Side-chain changes in an antibody Fv modelled against an HTH cro/C1-type domain

The target was an HTH cro/C1-type domain-containing protein from Sphingobacteriaceae, possibly one domain of it, with the sequence: MSKDRKHKRNEHGINVLSKNIRKHRKLKGWTIQQLADKLDLDYSQISRMERGIVNSNVSIIFNIANILEIKAKELLDEDDV

The starting Fv was: VH: EVQLVESGGGLIQPGGSLRLSCVVSGFTVSSYVISWIRQAPGKGLEWVSVILTGGSTFYADSVKGRFTISRDSSQNTLYLQMNSLRAEDTAVYYCARLYDNPPAWGQGTLVTVSS VL: DIQMTQSPSPLSASVGDRVTITCQASQDIDDFLNWYQQKPGKAPKLLIHDASSLQAGVPSRFSGSGSGTDFTFTISSLQPEDIATYYCQQELGARTTFGGGTKVEIK

A model of the two together, with the target as the first chain:
Amino acid sequence: MSKDRKHKRNEHGINVLSKNIRKHRKLKGWTIQQLADKLDLDYSQISRMERGIVNSNVSIIFNIANILEIKAKELLDEDDV
Amino acid sequence: EVQLVESGGGLIQPGGSLRLSCVVSGFTVSSYVISWIRQAPGKGLEWVSVILTGGSTFYADSVKGRFTISRDSSQNTLYLQMNSLRAEDTAVYYCARLYDNPPAWGQGTLVTVSS
Amino acid sequence: DIQMTQSPSPLSASVGDRVTITCQASQDIDDFLNWYQQKPGKAPKLLIHDASSLQAGVPSRFSGSGSGTDFTFTISSLQPEDIATYYCQQELGARTTFGGGTKVEIK
């Protein structure tokens, strides 16, 4: 039987996004709670994104980039992976 | 208040099956990342399995193919179905809400696999 | 999987001593490392999250440092109630892993 989980998640892409969210949040000097508050999300939602366990949708990626004042492509930058 | 309560542990012979339950309160089981962690007597903590909010599941190599994690949102309960049990599966089994701050742990349920 | 190598194990110290426990990850885990305290018959209790952040309500004698692969947990002045086993835990990705534990005993 196929393992549907493997086909539903791109682990490389999730890891790229998680590292870039964390990098850019830290460059702003923000805590996870501060980023969550700016997005009107819970601490746990940001924490899970940064730990690479959430398969984020496109809307969330663009909202995070907007709050961080960066282009969405910077959240998908693979240079450090 | 956040609580997790494990049940279903007991004594079972090798090769047997057992289903553990973890009833959660203070949060919806499907909205959080919940894990099974076990601890053999006198030994350290060992991750067993996790179910993510989106429903993806992962298993430690030592239990893969024998154990199945699942949840039932209508009963706000997490399960661990354990098949083909071995002596080395003897442990206290905790359910835990990890990847979160604060984390939350149950008090554990003892599974003993002995012939 | 990411292996966590914890040392020393066990550890004996006197009340008032500075206690240091180290953890090494088999790959870069950034600062996604937690320190737990566990007393016999109890579930683990989180002391330090994200390598260095003190959990609310935890005494300031506990601290953590490090990032990448090398992490340190310190009790600045050991108290009798600190007799416990301490574990590091990494939370990078879905497959969390724990160190082997350090049992801290009073001489």
């Amino acid at each position: 039987m196929s393992k549907d989980r493997k086909h539903k998640r791109n682990e490389h892409g999730i890891n790229v996004l998680s590292k870039n969210i964390r990098k850019h949040r830290k460059l702003k000097g923000w805590t996870i709670q501060q980023l969550a508050d700016k997005l009107d999300l819970d601490y746990s939602q940001i924490s899970r994104m940064e730990r690479g366990i959430v398969n984020s949708n496109v809307s969330i990626i663009f909202n995070i980039a907007n709050i961080l004042e960066i282009k969405a492509k910077e959240l998908l930058d693979e240079d450090d992976v | 208040e956040v609580q997790l309560v494990e049940s279903g542990g007991g004594l079972i012979q090798p090769g047997g099956s057992l289903r553990l339950s973890c009833v959660v309160s203070g949060f919806t089981v499907s909205s959080y990342v919940i894990s099974w962690i076990r601890q053999a007597p006198g030994k350290g903590l060992e991750w067993v399995s996790v179910i993510l909010t989106g429903g993806s599941t992962f298993y430690a190599d030592s239990v893969k193919g024998r154990f199945t994690i699942s949840r039932d949102s209508s009963q706000n309960t997490l399960y661990l179905q354990m098949n083909s049990l071995r002596a080395e599966d003897t442990a206290v089994y905790y359910c835990a809400r990890l990847y979160d701050n604060p984390p939350a742990w149950g008090q554990g349920t003892l599974v003993t696999v002995s012939s | 999987d990411i292996q966590m190598t914890q040392s020393p194990s066990p550890l004996s110290a006197s009340v008032g001593d500075r206690v240091t426990i180290t953890c090494q990850a088999s790959q870069d885990i950034d600062d996604f490392l937690n320190w737990y305290q566990q007393k016999p018959g109890k579930a683990p209790k989180l002391l330090i999250h994200d390598a260095s952040s003190l959990q609310a309500g935890v005494p300031s004698r506990f601290s953590g440092s490090g990032s990448g692969t090398d992490f340190t947990f310190t009790i600045s002045s050991l108290q009798p109630e600190d007799i416990a086993t301490y574990y590091c835990q990494q939370e990078l990705g879905a497959r969390t892993t724990f160190g082997g534990g350090t049992k801290v005993e009073i001489k």

The site was strongly basic, with R22, K26, R48 and R51 on helices and R9 and I53 in loops. In the starting model, VL D30 and D31 formed salt bridges in the R22/K26 patch, VL D50 and E91 paired with R51, and VH D100 paired with R48. VL F32 and VH V33, L52, F58, Y99 and N101 lay against the target's surface. All structures and effects on binding described here were computed, not measured in a laboratory.

Numbering is sequential along each chain, and residues without a VH or VL label belong to the target. Each design was made from the baseline, the best design up to that point, and compared with it.

Under the VH S31N/VL F32Y variant, interaction with the target was predicted to be essentially unaffected. VH position 31 only grazed R48 with either side chain. VL Y32 kept the phenylalanine's contacts with R22, E50 and R51 and added hydrogen bonds to R22 and E50. These brought no evident gain, perhaps because a hydroxyl gives up bonds to water in making them. The baseline was retained.

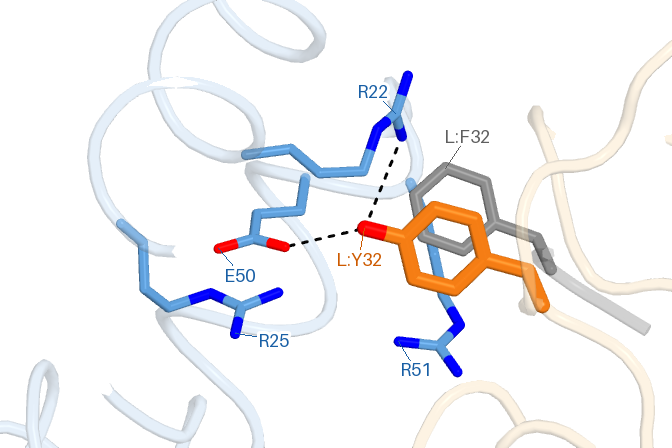
VL F32Y beside R22, R25, E50 and R51, with the old side chain in gray, the new one in orange and target residues in blue. These views use one predicted model apiece and draw its polar contacts as dashes; the text goes by what most predictions agree on, which may be fewer bonds.

Versus the baseline, VH S56V/Y99S was predicted to be a much weaker binder. No reliable complex emerged, so the new contacts were unknown. VH S56 had been marginal to R9, whereas VH Y99 in CDR-H3 had rested on R51 and I53. Serine cannot cover that surface, making loss of the ring a plausible cause, although the changes were not separated.

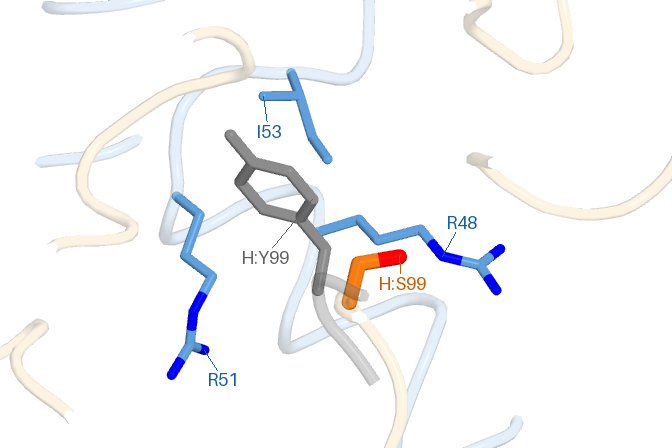
VH Y99S, laid onto the earlier design's pose, with R48, R51 and I53.

Variant VH V33P/Y99P/VL D31E was predicted to lower affinity. Its placement on the target was uncertain. Both prolines replaced residues touching I53, and proline also restricts the backbone and removes an amide hydrogen. VL D31E conserved the charge that had paired with K26, so the prolines seemed the likelier liability.

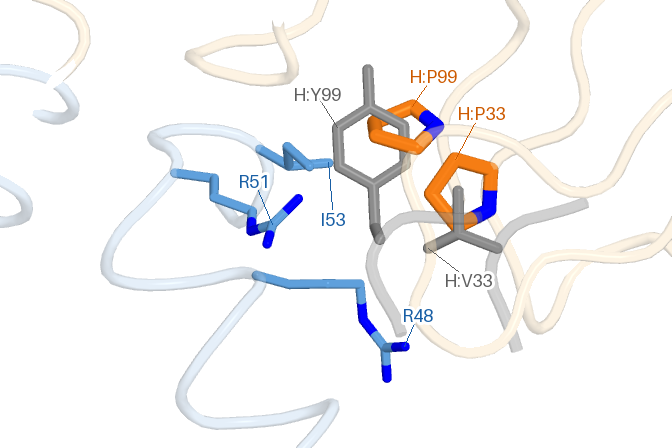
VH Y99P and V33P with R48, R51 and I53.

With VH S56V/VL D31H, the modelled interaction was disfavoured. The Fv again could not be placed with confidence. Histidine is mostly neutral and would be a poor substitute for VL D31 in its salt bridge with K26. The valine near R9 might also have contributed, since both designs containing it fell behind.

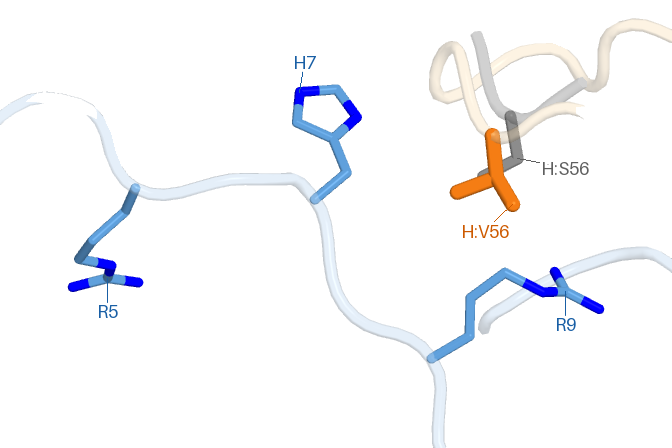
VH S56V with R5, H7 and R9.

Compared with the baseline, VH S56D/VL F32N was expected to bind far more weakly. No dependable geometry was obtained. An aspartate near R9 might have seemed complementary, but it came with removal of the VL F32 ring from R22, E50 and R51. Arginine offers a flat guanidinium group and an aliphatic stem to an aromatic neighbour, and a small amide probably covered too little of either.

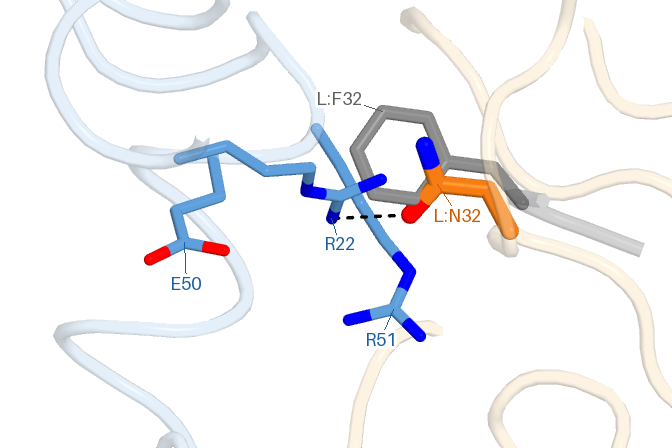
VL F32N with R22, E50 and R51.

Variant VL L92F/T96S was classed as affinity-lowering in the prediction. In CDR-L3, VL L92 had only brushed R51, and the phenylalanine instead lay against K19. VL position 96 made no consistent target contact before or after. The contacts did not explain the decline, and the baseline remained the starting Fv.

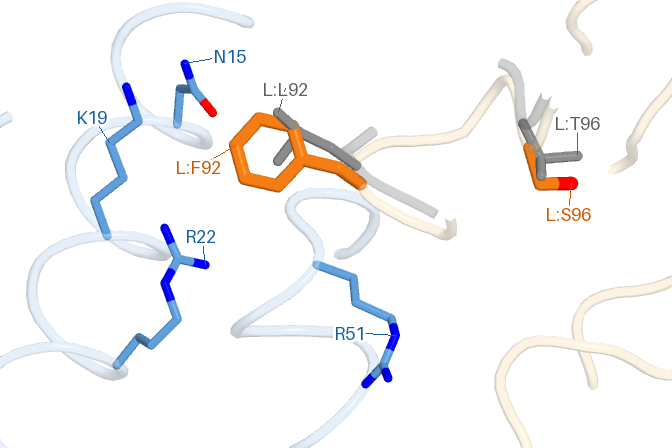
VL L92F and T96S with N15, K19, R22 and R51.

Under VH V33L/S56G/VL F32Q, interaction was predicted to be strongly disfavoured. The binding mode was unresolved. Glutamine, like asparagine, deprived R22, E50 and R51 of an aromatic partner, consistent with a need for a ring at VL position 32. A bulkier leucine beside I53 and a more flexible glycine in CDR-H2 could not be excluded as causes.

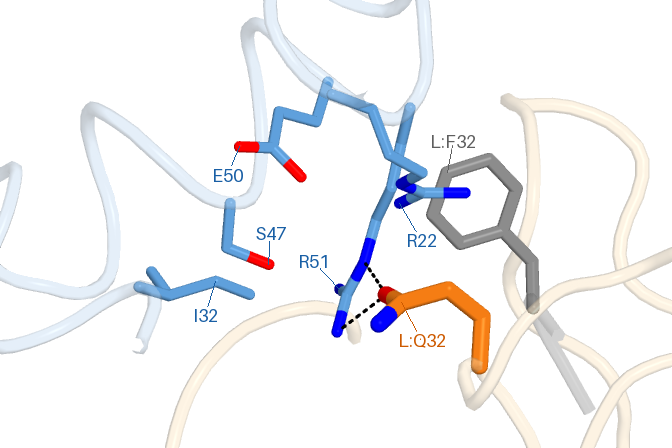
VL F32Q with R22, I32, S47, E50 and R51.

Against the baseline, VH Y99F/N101P/VL D31Y was modelled as a much weaker binder. There was no trustworthy complex to inspect. The changes removed the hydroxyl of VH Y99, put proline where VH N101 had met Y43, and eliminated the VL D31 charge facing K26. A lost salt bridge or an altered CDR-H3 conformation could each have been responsible.

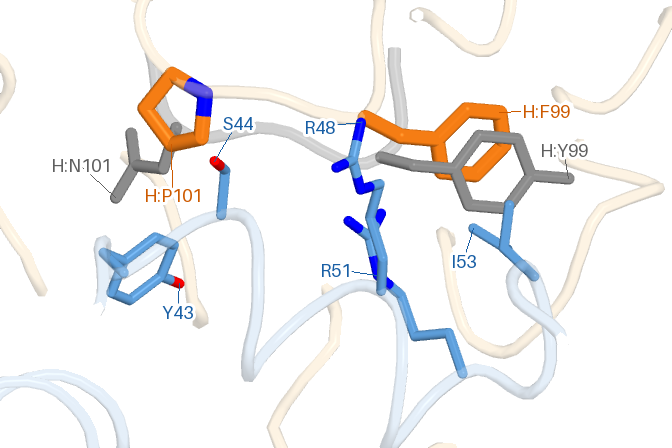
VH Y99F and N101P with Y43, S44, R48, R51 and I53.

Variant VH T57E/VL L92Y/G93R was predicted to enhance affinity. VH T57 had made no lasting contact, whereas the glutamate hydrogen-bonded to S2 and lay against K6. VL Y92 hydrogen-bonded to K19, which the earlier phenylalanine side chain could not do. VL R93 preserved the glycine's backbone hydrogen bond with R51, added bonds to N15 and the backbone of E50 and R51, and rested against R51 and G52.

Elsewhere, VH Y99 gained a backbone hydrogen bond to R48 and VL D30 lost its salt bridge with K26. The wider polar network apparently outweighed that loss and the proximity of VL R93 to the like-charged K19, though no single change could be credited. This design became the baseline, and all three changes were carried forward.

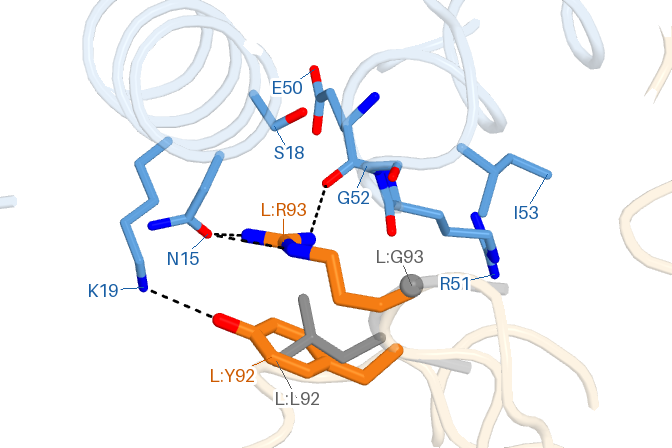
VL G93R and L92Y with N15, S18, K19, E50, R51, G52 and I53.

With VH D100E/VL D50Y/R93K, the computed interaction was heavily disfavoured. The prediction gave no credible arrangement of the complex. VH D100 had bonded to S44 and R48, a geometry that a longer acid might not reproduce. Tyrosine removed the carboxylate of VL D50, which had engaged Y43 and R51. Lysine kept the charge of VL R93 but lacked its branched set of hydrogen-bond donors. Any of these might have mattered.

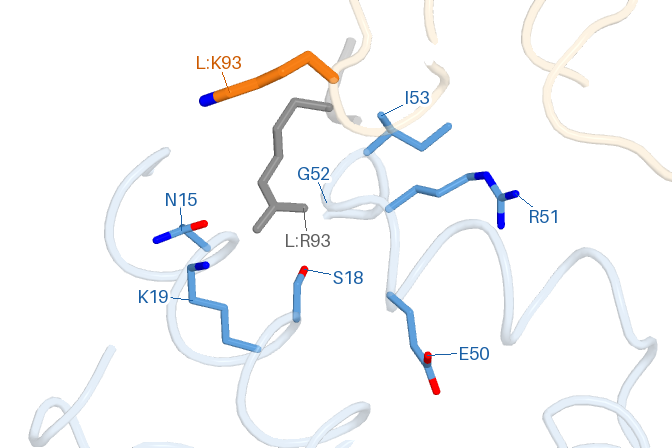
VL R93K, laid onto the earlier design's pose, with N15, K19, E50, R51 and G52.

Relative to the baseline, VH G55P/VL D30E/F32W was predicted to be the weaker binder. VH G55 had skimmed K6, and the proline met D4. VL E30 kept the salt bridge with R22 but not the aspartate's close packing. VL W32 retained the old ring's partners and reached I32. However, VH L52 lost I53, and VL R93 lost its packing against R51 and its bond to the E50 backbone. The larger ring or the stiffer CDR-H2 may have displaced these contacts.

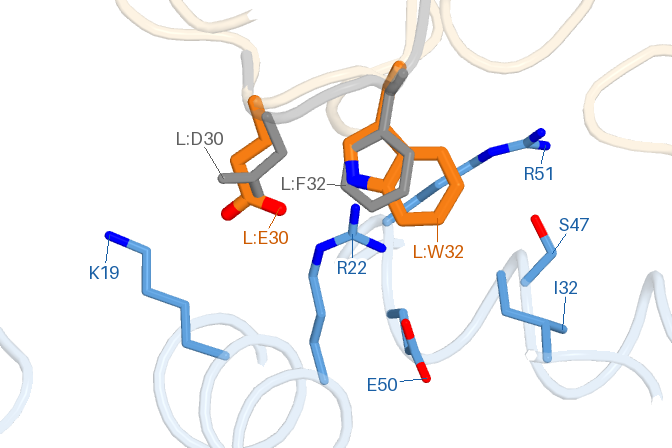
VL F32W and D30E with K19, R22, I32, S47, E50 and R51.

Variant VH Y32K/VL D31E was predicted to enhance affinity greatly. In the baseline, VL D31 had come to pair with R22 instead of K26. Glutamate, longer by a methylene, bridged both, which offered a plausible reason for the gain. Its earlier appearance alongside two prolines had evidently been a poor guide to how it would fare here.

VH Y32 had scarcely reached R48, and the lysine placed a like charge near it, so the contacts showed no benefit from that change. VL R93 also lost its bond to the E50 backbone. Neither change was tested alone, and both were carried forward in the new baseline.

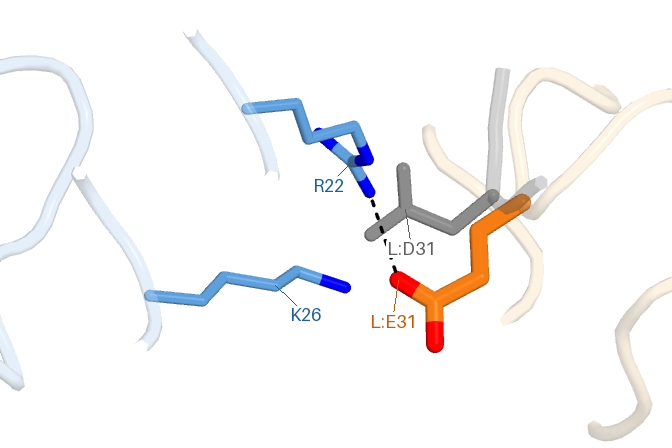
VL D31E with R22 and K26.

Under VL F32Y/E91W, interaction was expected to be strongly disfavoured. VL W91 lay against R51 and made a backbone hydrogen bond to it, but the glutamate's salt bridge was gone. VL Y32 hydrogen-bonded to E50 and stayed against R51 while losing R22. Although VL R93 regained the E50 backbone, VH L52 and F58 lost I53 and R9, and VH Y99 lost its bond to R48. Since VL F32Y had been tolerated in an earlier background, replacing the acid with a bulky ring was the more probable cause.

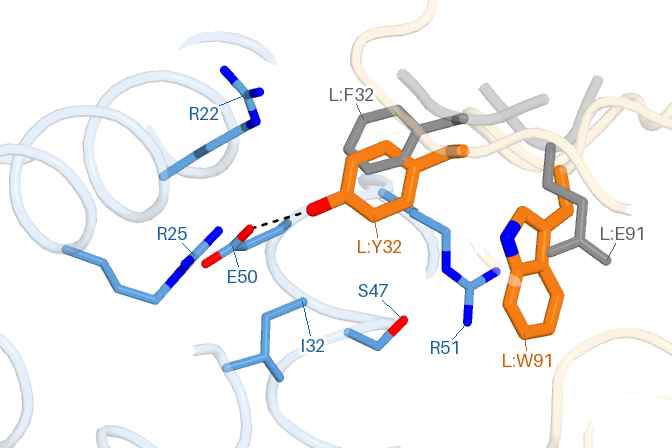
VL F32Y and E91W with R22, R25, I32, S47, E50 and R51.

Versus the baseline, VH S31I/Y99F was predicted to bind much more weakly. VH position 31 remained peripheral to R48, and VH F99 kept the tyrosine's contacts with R48, R51 and I53. Further away, VL D30 regained K26, while VL R93 lost its packing against N15 and its backbone-to-backbone bond with R51. The local contacts did not account for so large a decline.

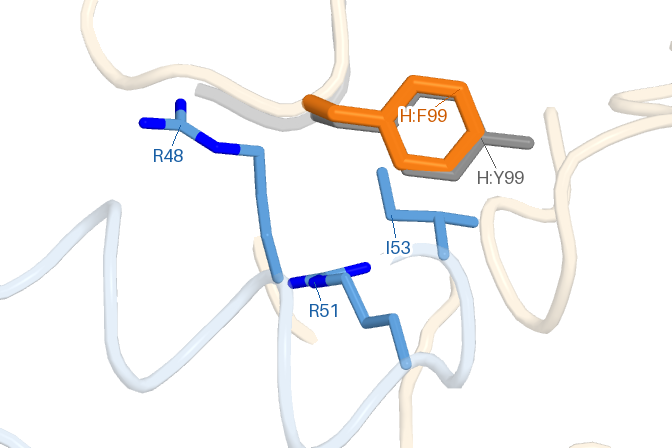
VH Y99F with R48, R51 and I53.

Variant VH S31R/L52A/F58N was modelled as sharply affinity-lowering. VH R31 lost the serine's faint contact with R48. Alanine hardly reached I53, which VH L52 had covered, and asparagine gave up the contact of VH F58 with R9. VH S56 settled against R9 instead, and VL R93 moved near the like-charged K19. The loss of nonpolar surface in CDR-H2 probably contributed, possibly compounded by the extra positive charge.

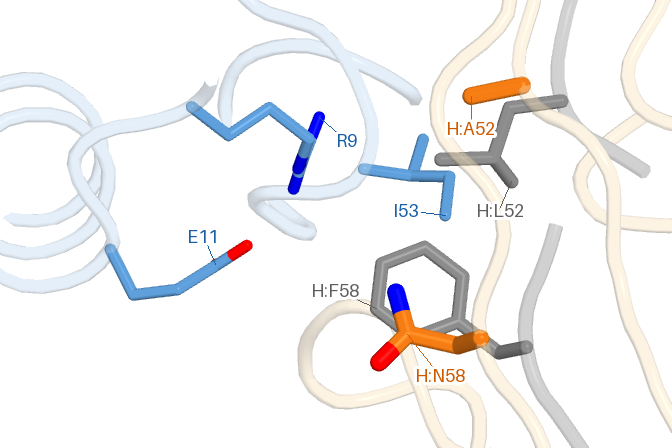
VH L52A and F58N with R9, E11 and I53.

The best design overall was VH Y32K/T57E/VL D31E/L92Y/G93R, which had a confidently modelled interface and was predicted to bind far better than the starting Fv. Its sequence was: VH: EVQLVESGGGLIQPGGSLRLSCVVSGFTVSSKVISWIRQAPGKGLEWVSVILTGGSEFYADSVKGRFTISRDSSQNTLYLQMNSLRAEDTAVYYCARLYDNPPAWGQGTLVTVSS VL: DIQMTQSPSPLSASVGDRVTITCQASQDIDEFLNWYQQKPGKAPKLLIHDASSLQAGVPSRFSGSGSGTDFTFTISSLQPEDIATYYCQQEYRARTTFGGGTKVEIK

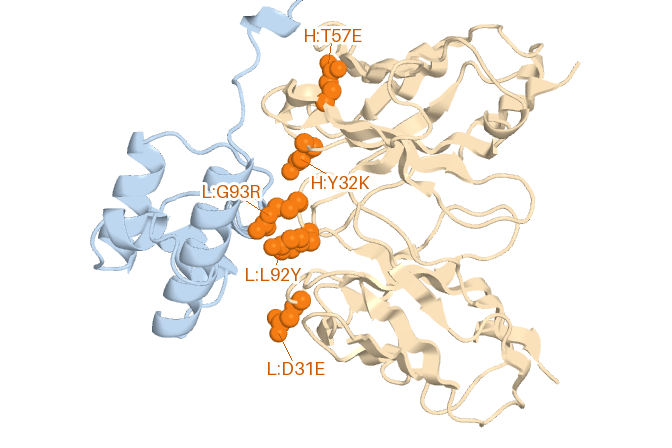
The whole final complex, with the target in pale blue, the binder in pale orange and side chains that differ from the start as orange spheres.

Overall, the predictions favoured carboxylates matched to the target's basic residues: VL D50 and E91 at R51, VH D100 at R48, VL D30 at R22, VL E31 spanning R22 and K26, and VH E57, which formed a salt bridge with K6 in the final model. They also favoured a phenyl-sized ring at VL position 32, tyrosine at VH position 99, and large nonpolar side chains at VH positions 52 and 58 against I53 and R9. Positive charge was not excluded, since the best design contained VH K32 and VL R93, the latter bonding to N15 and the R51 backbone.

The predictions disfavoured designs that replaced the paired acids with neutral rings, shrank the aromatic or nonpolar contacts, or introduced proline into the VH loops. Because changes always came in combination, these preferences for individual positions remained inferences.